# Minibinder mutations against the ribosomal silencing factor RsfS

Target, bacterial RsfS: MEMSAEKLVQLIAQRVYDRKGFNIMAIDVREVSSITDFLLIAEGNIERHVVAISEDIQDCMREIGEKPFRVEGRENGDWLVLDYLNIMIHLFIPEMREKYQLEKLWSNGKIVDLHIETDKSKSNAI

Starting minibinder: MSIKEKLKEYLEAFIKKGGPRVALHVLEAMEKQGLIEDGEFKEIKKKLIKKLIKEIKEKEKKQN

In silico complex, binder last:
Amino acid sequence: MEMSAEKLVQLIAQRVYDRKGFNIMAIDVREVSSITDFLLIAEGNIERHVVAISEDIQDCMREIGEKPFRVEGRENGDWLVLDYLNIMIHLFIPEMREKYQLEKLWSNGKIVDLHIETDKSKSNAI
Amino acid sequence: MSIKEKLKEYLEAFIKKGGPRVALHVLEAMEKQGLIEDGEFKEIKKKLIKKLIKEIKEKEKKQN
Repeated sequence: MEMSAEKLVQLIAQRVYDRKGFNIMAIDVREVSSITDFLLIAEGNIERHVVAISEDIQDCMREIGEKPFRVEGRENGDWLVLDYLNIMIHLFIPEMREKYQLEKLWSNGKIVDLHIETDKSKSNAI
Repeated sequence: MSIKEKLKEYLEAFIKKGGPRVALHVLEAMEKQGLIEDGEFKEIKKKLIKKLIKEIKEKEKKQN
């Protein structure tokens, strides 16, 4: 099963949105990083919400045959990392997102156009 | 707190919570943006790389 990393990022971002995650951003770091290709950063409103979003992402990725290299922060949920090697996913509660402002470290990367379908566009499909 | 002290605090947090790949990624970004000098965290990078290699070997053993 093969899907481009860019398509995977879009799929993950859509799943985060569908689970009511917010402030979703993805950065293409292929030209500025030797560690990973894409960075996805998002928020859940509380720790339990962050954990739930992470579990849904892992379920989605497992269905397409992708296993994480490393999962960190599940016990606390204030900052949770899903490392799929070519895609690094950071989920924060708002306090921790504001504290670290992680995305500012890659201001020299390329913002990915995520094309997230919102509830309004989905309901208009009837 | 100075800019350098704030960045060191961020790095320590990322080492503790994100593991070696996240920490190395953060260090790379700081160096490329000129927030720290090349080689300034050389010893920490060596420790992180060594830890990462150990983790990869342990994961390969569990799969086999």

All structures and effects described here come from computational prediction, and none has been confirmed by experiment.

## Step 1: K17M and E55P

Let's talk about K17M with E55P, a pair predicted to hurt binding. In the binder's first helix, Met17 still touched target Trp79 and reached Met96, but gave up the lysine's salt bridge to Asp78. In the third helix, Pro55 lost the salt bridge to target Arg70, and binder Leu52, Ile56 and Lys59 let go of target Phe69. Proline may have distorted that helix. The starting design remained the incumbent.

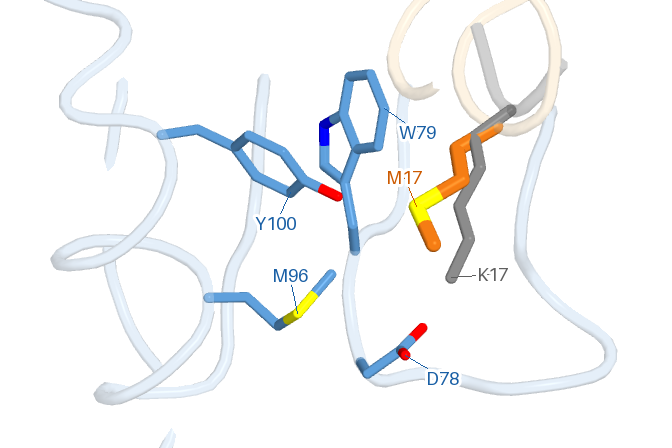
K17M, with the old side chain in gray, the new one in orange, and target Asp78, Trp79 and Met96 in blue. Each close-up shows one of several predicted models, with close polar atoms joined by dashes; a bond that most other predictions lack is treated as absent in the text.

## Step 2: V22E and E28D

The modelled interaction with the target suffered with V22E and E28D, both in the second helix. Val22 had rested against target Trp79, Met88 and His90. Glu22 put a negative charge among target Val81 and Met88, close to the like-charged Asp83, which was probably the main cost. The shorter Asp28 kept a hydrogen bond to the backbone of target Ser34 but lost those to the Ser33 and Ser34 side chains. Neither was kept.

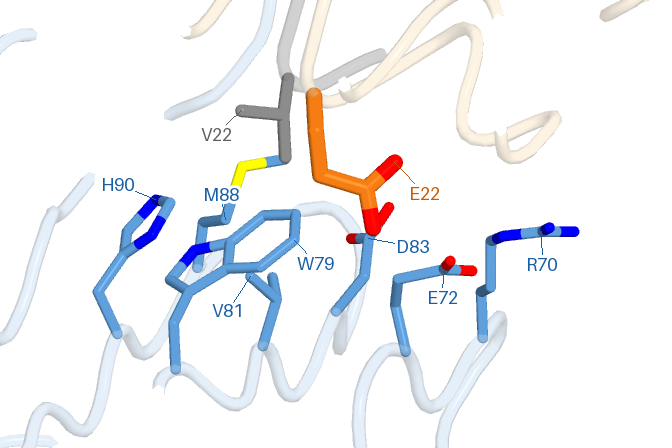
V22E near target Trp79, Val81, Asp83 and Met88.

## Step 3: K17F and L24Y

The K17F and L24Y variant was predicted to be a worse binder than the incumbent. Phe17 lay against target Trp79 but could not pair with Asp78. In the second helix, Tyr24 met target Ile35 more fully than leucine had. That gain apparently did not offset the losses, which included binder Leu52 and Ile56 leaving target Phe69.

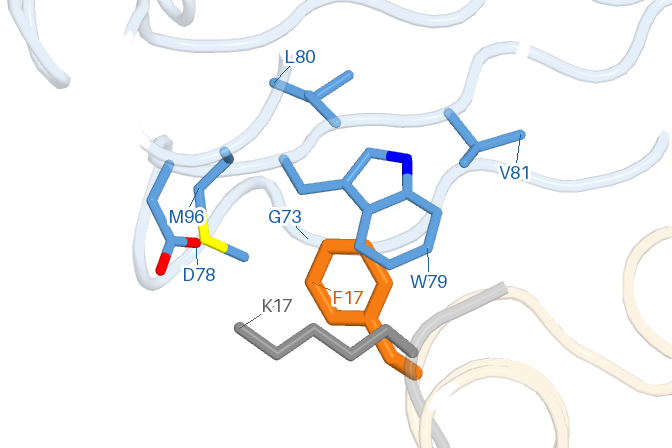
K17F beside target Asp78 and Trp79.

## Step 4: Y10L and E28D

Within the binder, Y10L and E28D left the predicted affinity about the same, and were not kept. In the first helix, Leu10 preserved the contact with target Tyr100 but lost the hydrogen bond to the Lys99 backbone. Asp28 lost its hydrogen bonds and only grazed target Val32 and Ser33. These bonds thus seemed dispensable, pointing further to V22E as the problem in step 2.

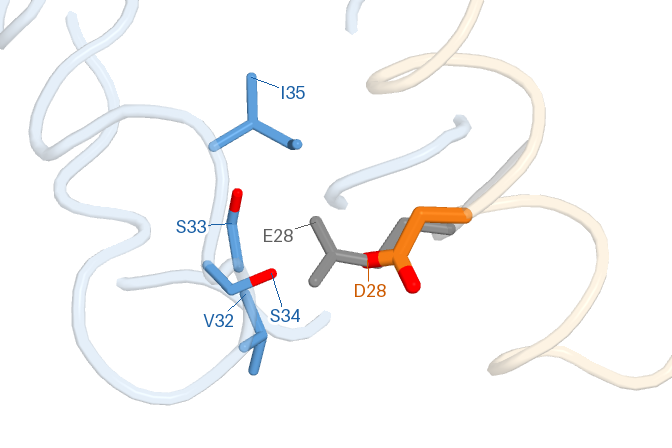
E28D beside target Val32, Ser33 and Ser34.

## Step 5: Y10A and G19D

Next came Y10A with G19D, which made little difference to predicted binding. Ala10 touched target Trp79 and Tyr100, without the tyrosine's hydrogen bond. Asp19, in the loop after the first helix, met target Arg70 but sat near the like-charged Asp83. Binder Glu9 gained a salt bridge to target Lys99 while binder Lys17 lost its own, so gains and losses may have cancelled. The incumbent stayed.

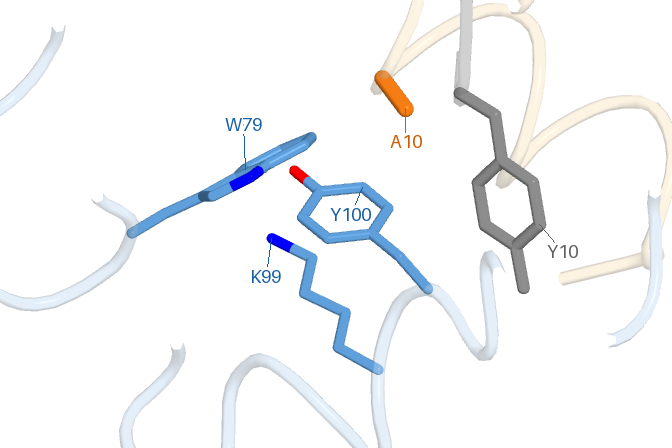
Y10A near target Trp79, Lys99 and Tyr100.

## Step 6: Y10A and H25L

The computed interaction was essentially unaffected by Y10A with H25L, and the incumbent held. Ala10 behaved as before. In the second helix, His25 had hydrogen-bonded to target Ser33 and Trp106. Leu25 could not, but it kept touching Ile35 and Trp106 and added Met88. Nonpolar contact plausibly compensated for the lost bonds.

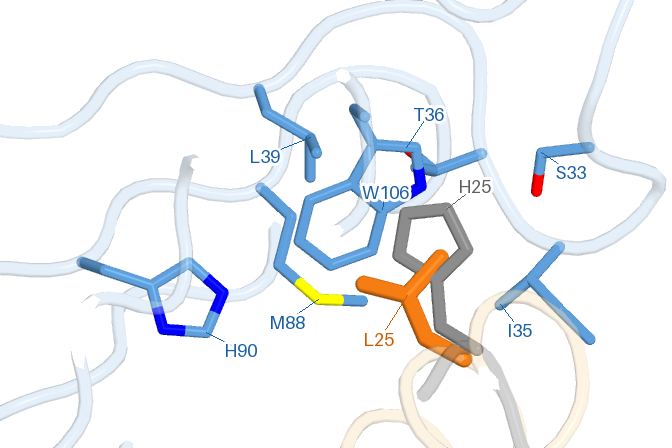
H25L among target Ser33, Ile35, Met88 and Trp106.

## Step 7: G19Y and E55R

With G19Y and E55R, the design was a worse predicted binder than the incumbent. Where glycine had only skimmed target Arg70, Tyr19 hydrogen-bonded to the backbone of Glu72, Gly73 and Trp79. Arg55 found a salt bridge to target Glu72, but placed a positive charge beside Arg70, the glutamate's former partner. Binder Ile56 also left target Phe69. Repulsion may have outweighed the new bonds, although neither mutation was tried alone.

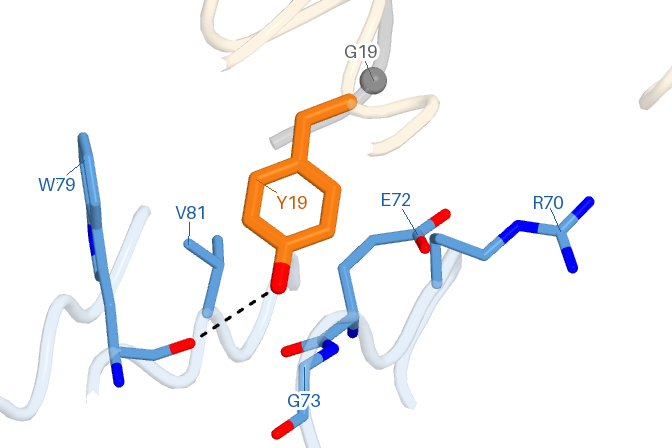
G19Y near target Arg70, Glu72, Gly73 and Trp79.

## Step 8: I3W and G18S

Together, I3W and G18S increased the binder's predicted affinity, giving a new incumbent. Neither isoleucine nor tryptophan at position 3, early in the first helix, made a stable target contact here. Ser18 only brushed target Glu72, but its neighbor Gly19 gained a backbone hydrogen bond to that residue, so serine may have reshaped the loop. Binder Lys17 lost its contacts with target Asp78 and Trp79, suggesting that they were not essential.

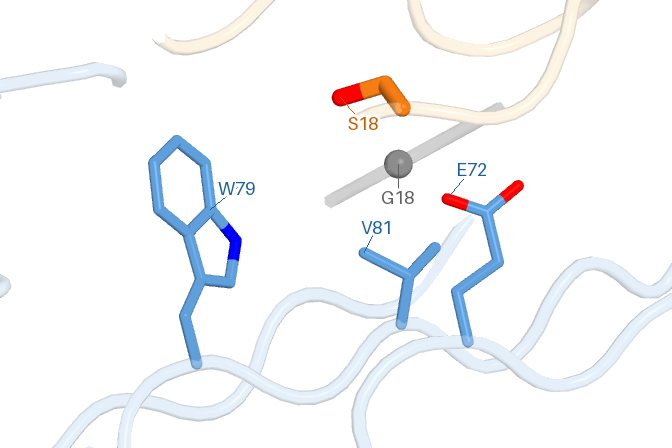
G18S near target Glu72, Trp79 and Val81.

## Step 9: L11A and V26I

Consider L11A with V26I, which was predicted to help binding. Both were carried forward. In the first helix, Ala11 gave up the leucine's contact with target Leu105. In the second, Ile26 made only light contact with target Leu105 and Trp106, much like valine, and grazed Trp79 instead of Leu102. These contacts do not explain the gain.

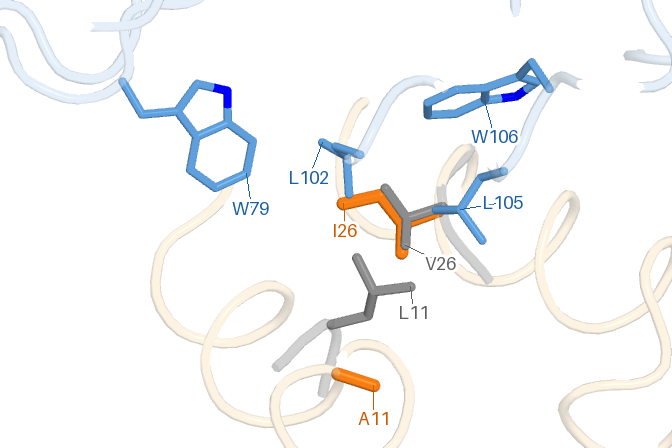
V26I and L11A with target Trp79, Leu102, Leu105 and Trp106.

## Step 10: Y10D and L35N

The predicted interaction suffered with Y10D and L35N, so both were dropped. Tyr10 had lain against target Lys99 and Tyr100, whereas Asp10 held no lasting contact. Asn35, in the loop after the second helix, lost the leucine's faint contact with target Leu105. Since alanine had been tolerated at position 10 earlier, charge may have mattered more than lost bulk.

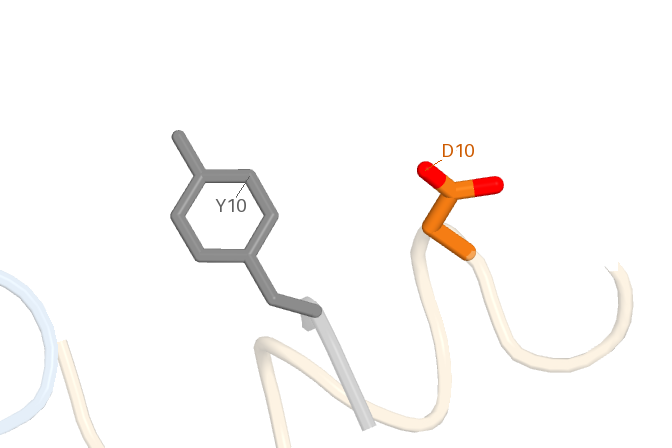
Y10D, with the old binder laid onto the new pose and no target residue close enough to be drawn.

## Step 11: L7Y and P20K

The L7Y and P20K variant was expected to bind worse than the incumbent. In the first helix, Tyr7 kept the leucine's contact with target Leu105 and added Leu102. At the start of the second helix, Lys20 brought a positive charge close to target Arg70, which proline had scarcely touched. That repulsion was a plausible cause, though the tyrosine's polar hydroxyl could also have contributed.

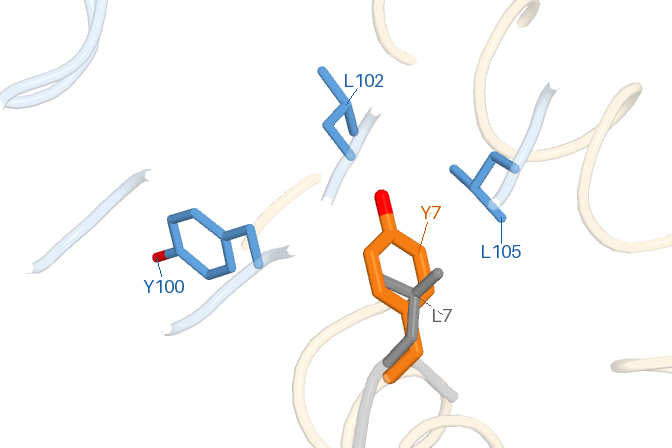
L7Y near target Tyr100, Leu102 and Leu105.

## Step 12: Y10F and L52F

Within the binder, Y10F and L52F sharply decreased the predicted affinity. Phe10 met target Lys99 and Tyr100 just as tyrosine had. In the third helix, Phe52 made only marginal contact with target Phe69, against which leucine had fitted. The larger ring may have disturbed that helix's placement, but the contact changes were small for so large a loss. The incumbent remained.

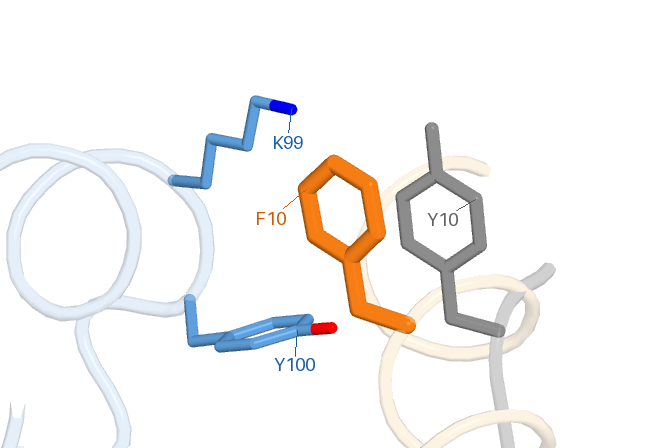
Y10F beside target Lys99 and Tyr100.

## Step 13: L7K and F14I

Turning to L7K with F14I, predicted binding hardly changed, and neither was kept. Lys7 lost the contact with target Leu105, while Ile14, also in the first helix, preserved the phenylalanine's contacts with target Trp79 and Tyr100. New hydrogen bonds from binder Tyr10 and Lys17 to target Tyr100 may have made up the difference.

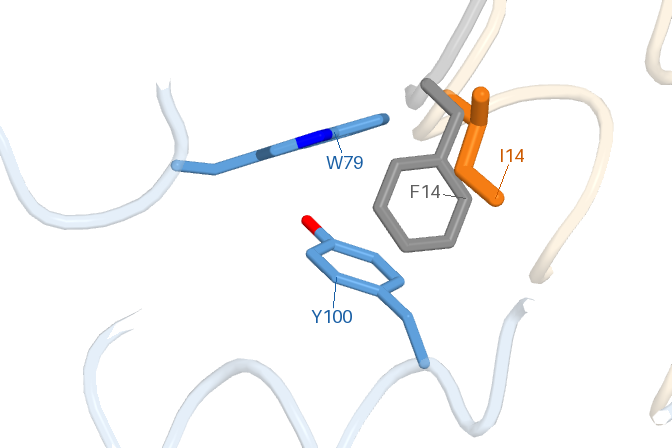
F14I beside target Trp79 and Tyr100.

## Step 14: Y10E and S18E

The modelled interaction suffered with Y10E and S18E, and the incumbent stayed. Glu10 formed a salt bridge to target Lys99 and a hydrogen bond to Tyr100, where tyrosine had simply rested against both. Glu18 leaned on target Trp79 but lay close to the like-charged Glu72. That repulsion could explain the result, although both acids tried at position 10 had now appeared in weaker designs.

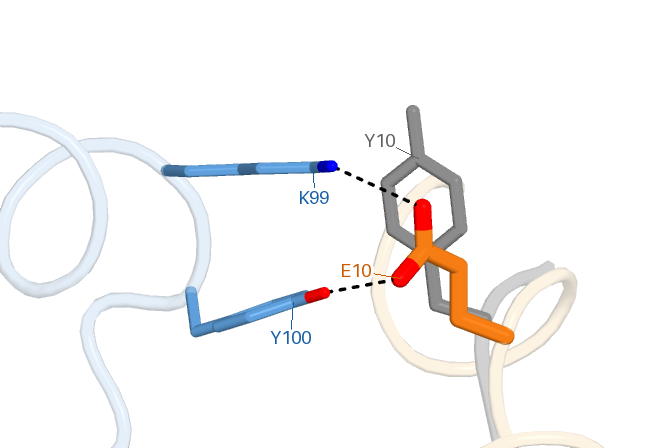
Y10E beside target Lys99 and Tyr100.

## Step 15: L7F and F14M

The L7F and F14M variant was a better predicted binder than the incumbent and replaced it. Phe7 touched target Leu102 as well as Leu105, as tyrosine had in step 11, but without a hydroxyl or an accompanying Lys20. Met14 retained the contacts with target Trp79 and Tyr100. In this model, binder Trp3 also lay against target Leu105 and hydrogen-bonded to the Tyr100 backbone. Broader nonpolar coverage probably helped, though neither mutation can be credited alone.

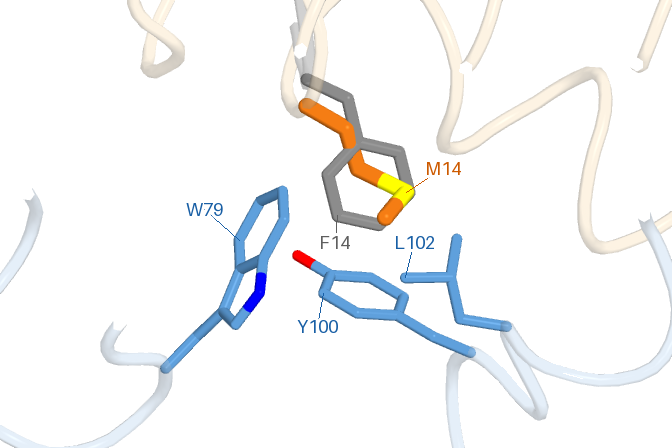
F14M near target Trp79, Tyr100 and Leu102.

## Step 16: H25Y and M30Y

In the second helix, H25Y and M30Y greatly decreased the predicted affinity, and both were discarded. Tyr25 reached target Met88 and His90, exchanging the histidine's hydrogen bonds to Ser33 and Trp106 for one to His90. Tyr30 pressed against target Leu105, which methionine had only grazed. Meanwhile, binder Trp3 lost its hold on target Tyr100 and Leu105, and binder Phe7 left target Leu102. Since leucine at position 25 had been tolerated without the histidine's bonds, crowding by the new rings seemed the likelier cause.

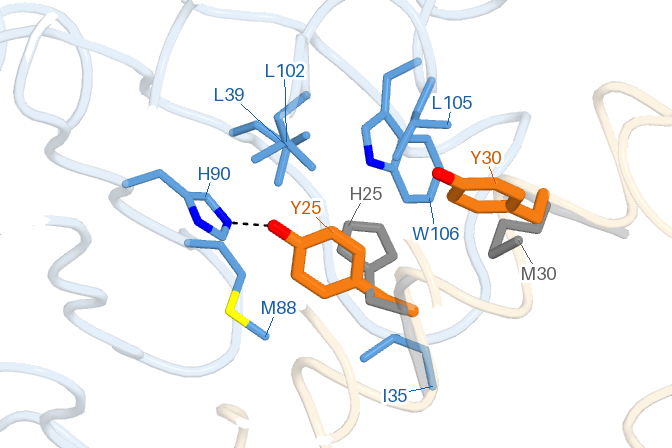
H25Y and M30Y with target Ile35, Met88, His90, Leu105 and Trp106.

## The final design

The best design came from step 15 and carried I3W, L7F, L11A, F14M, G18S and V26I. It was predicted to bind far better than the start, with a confidently modelled interface.

Final sequence: MSWKEKFKEYAEAMIKKSGPRVALHILEAMEKQGLIEDGEFKEIKKKLIKKLIKEIKEKEKKQN

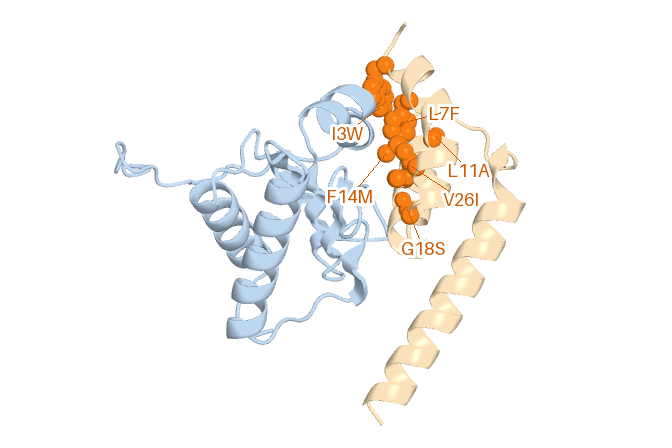
The final complex, with the target in pale blue, the binder in pale orange, and side chains that differ from the start as orange spheres.

## What RsfS wants from a binder

The predictions favored nonpolar coverage of target Trp79, Tyr100, Leu102 and Leu105, supplied by binder Trp3, Phe7, Tyr10, Met14 and Ile26. Position 10 also tolerated alanine or leucine, and position 14 isoleucine.

In the second helix, the favored design had a small hydrophobic Val22 against target Trp79, Val81 and Met88, and a medium-sized His25 against Ile35 and Trp106. Binder Arg21 paired with target Asp83, and Gln33 bonded to the backbone of target Lys104 and Leu105, though neither was varied. In the third helix, aliphatic Leu52 and Ile56 covered target Phe69, while acidic Glu55 paired with Arg70.

The predictions disfavored variants with positive charge near target Arg70 (binder positions 20 and 55), acids at binder positions 10, 18 and 22, proline at 55, or larger rings at 25, 30 and 52. Because the mutations came in pairs, these individual preferences remain inferences.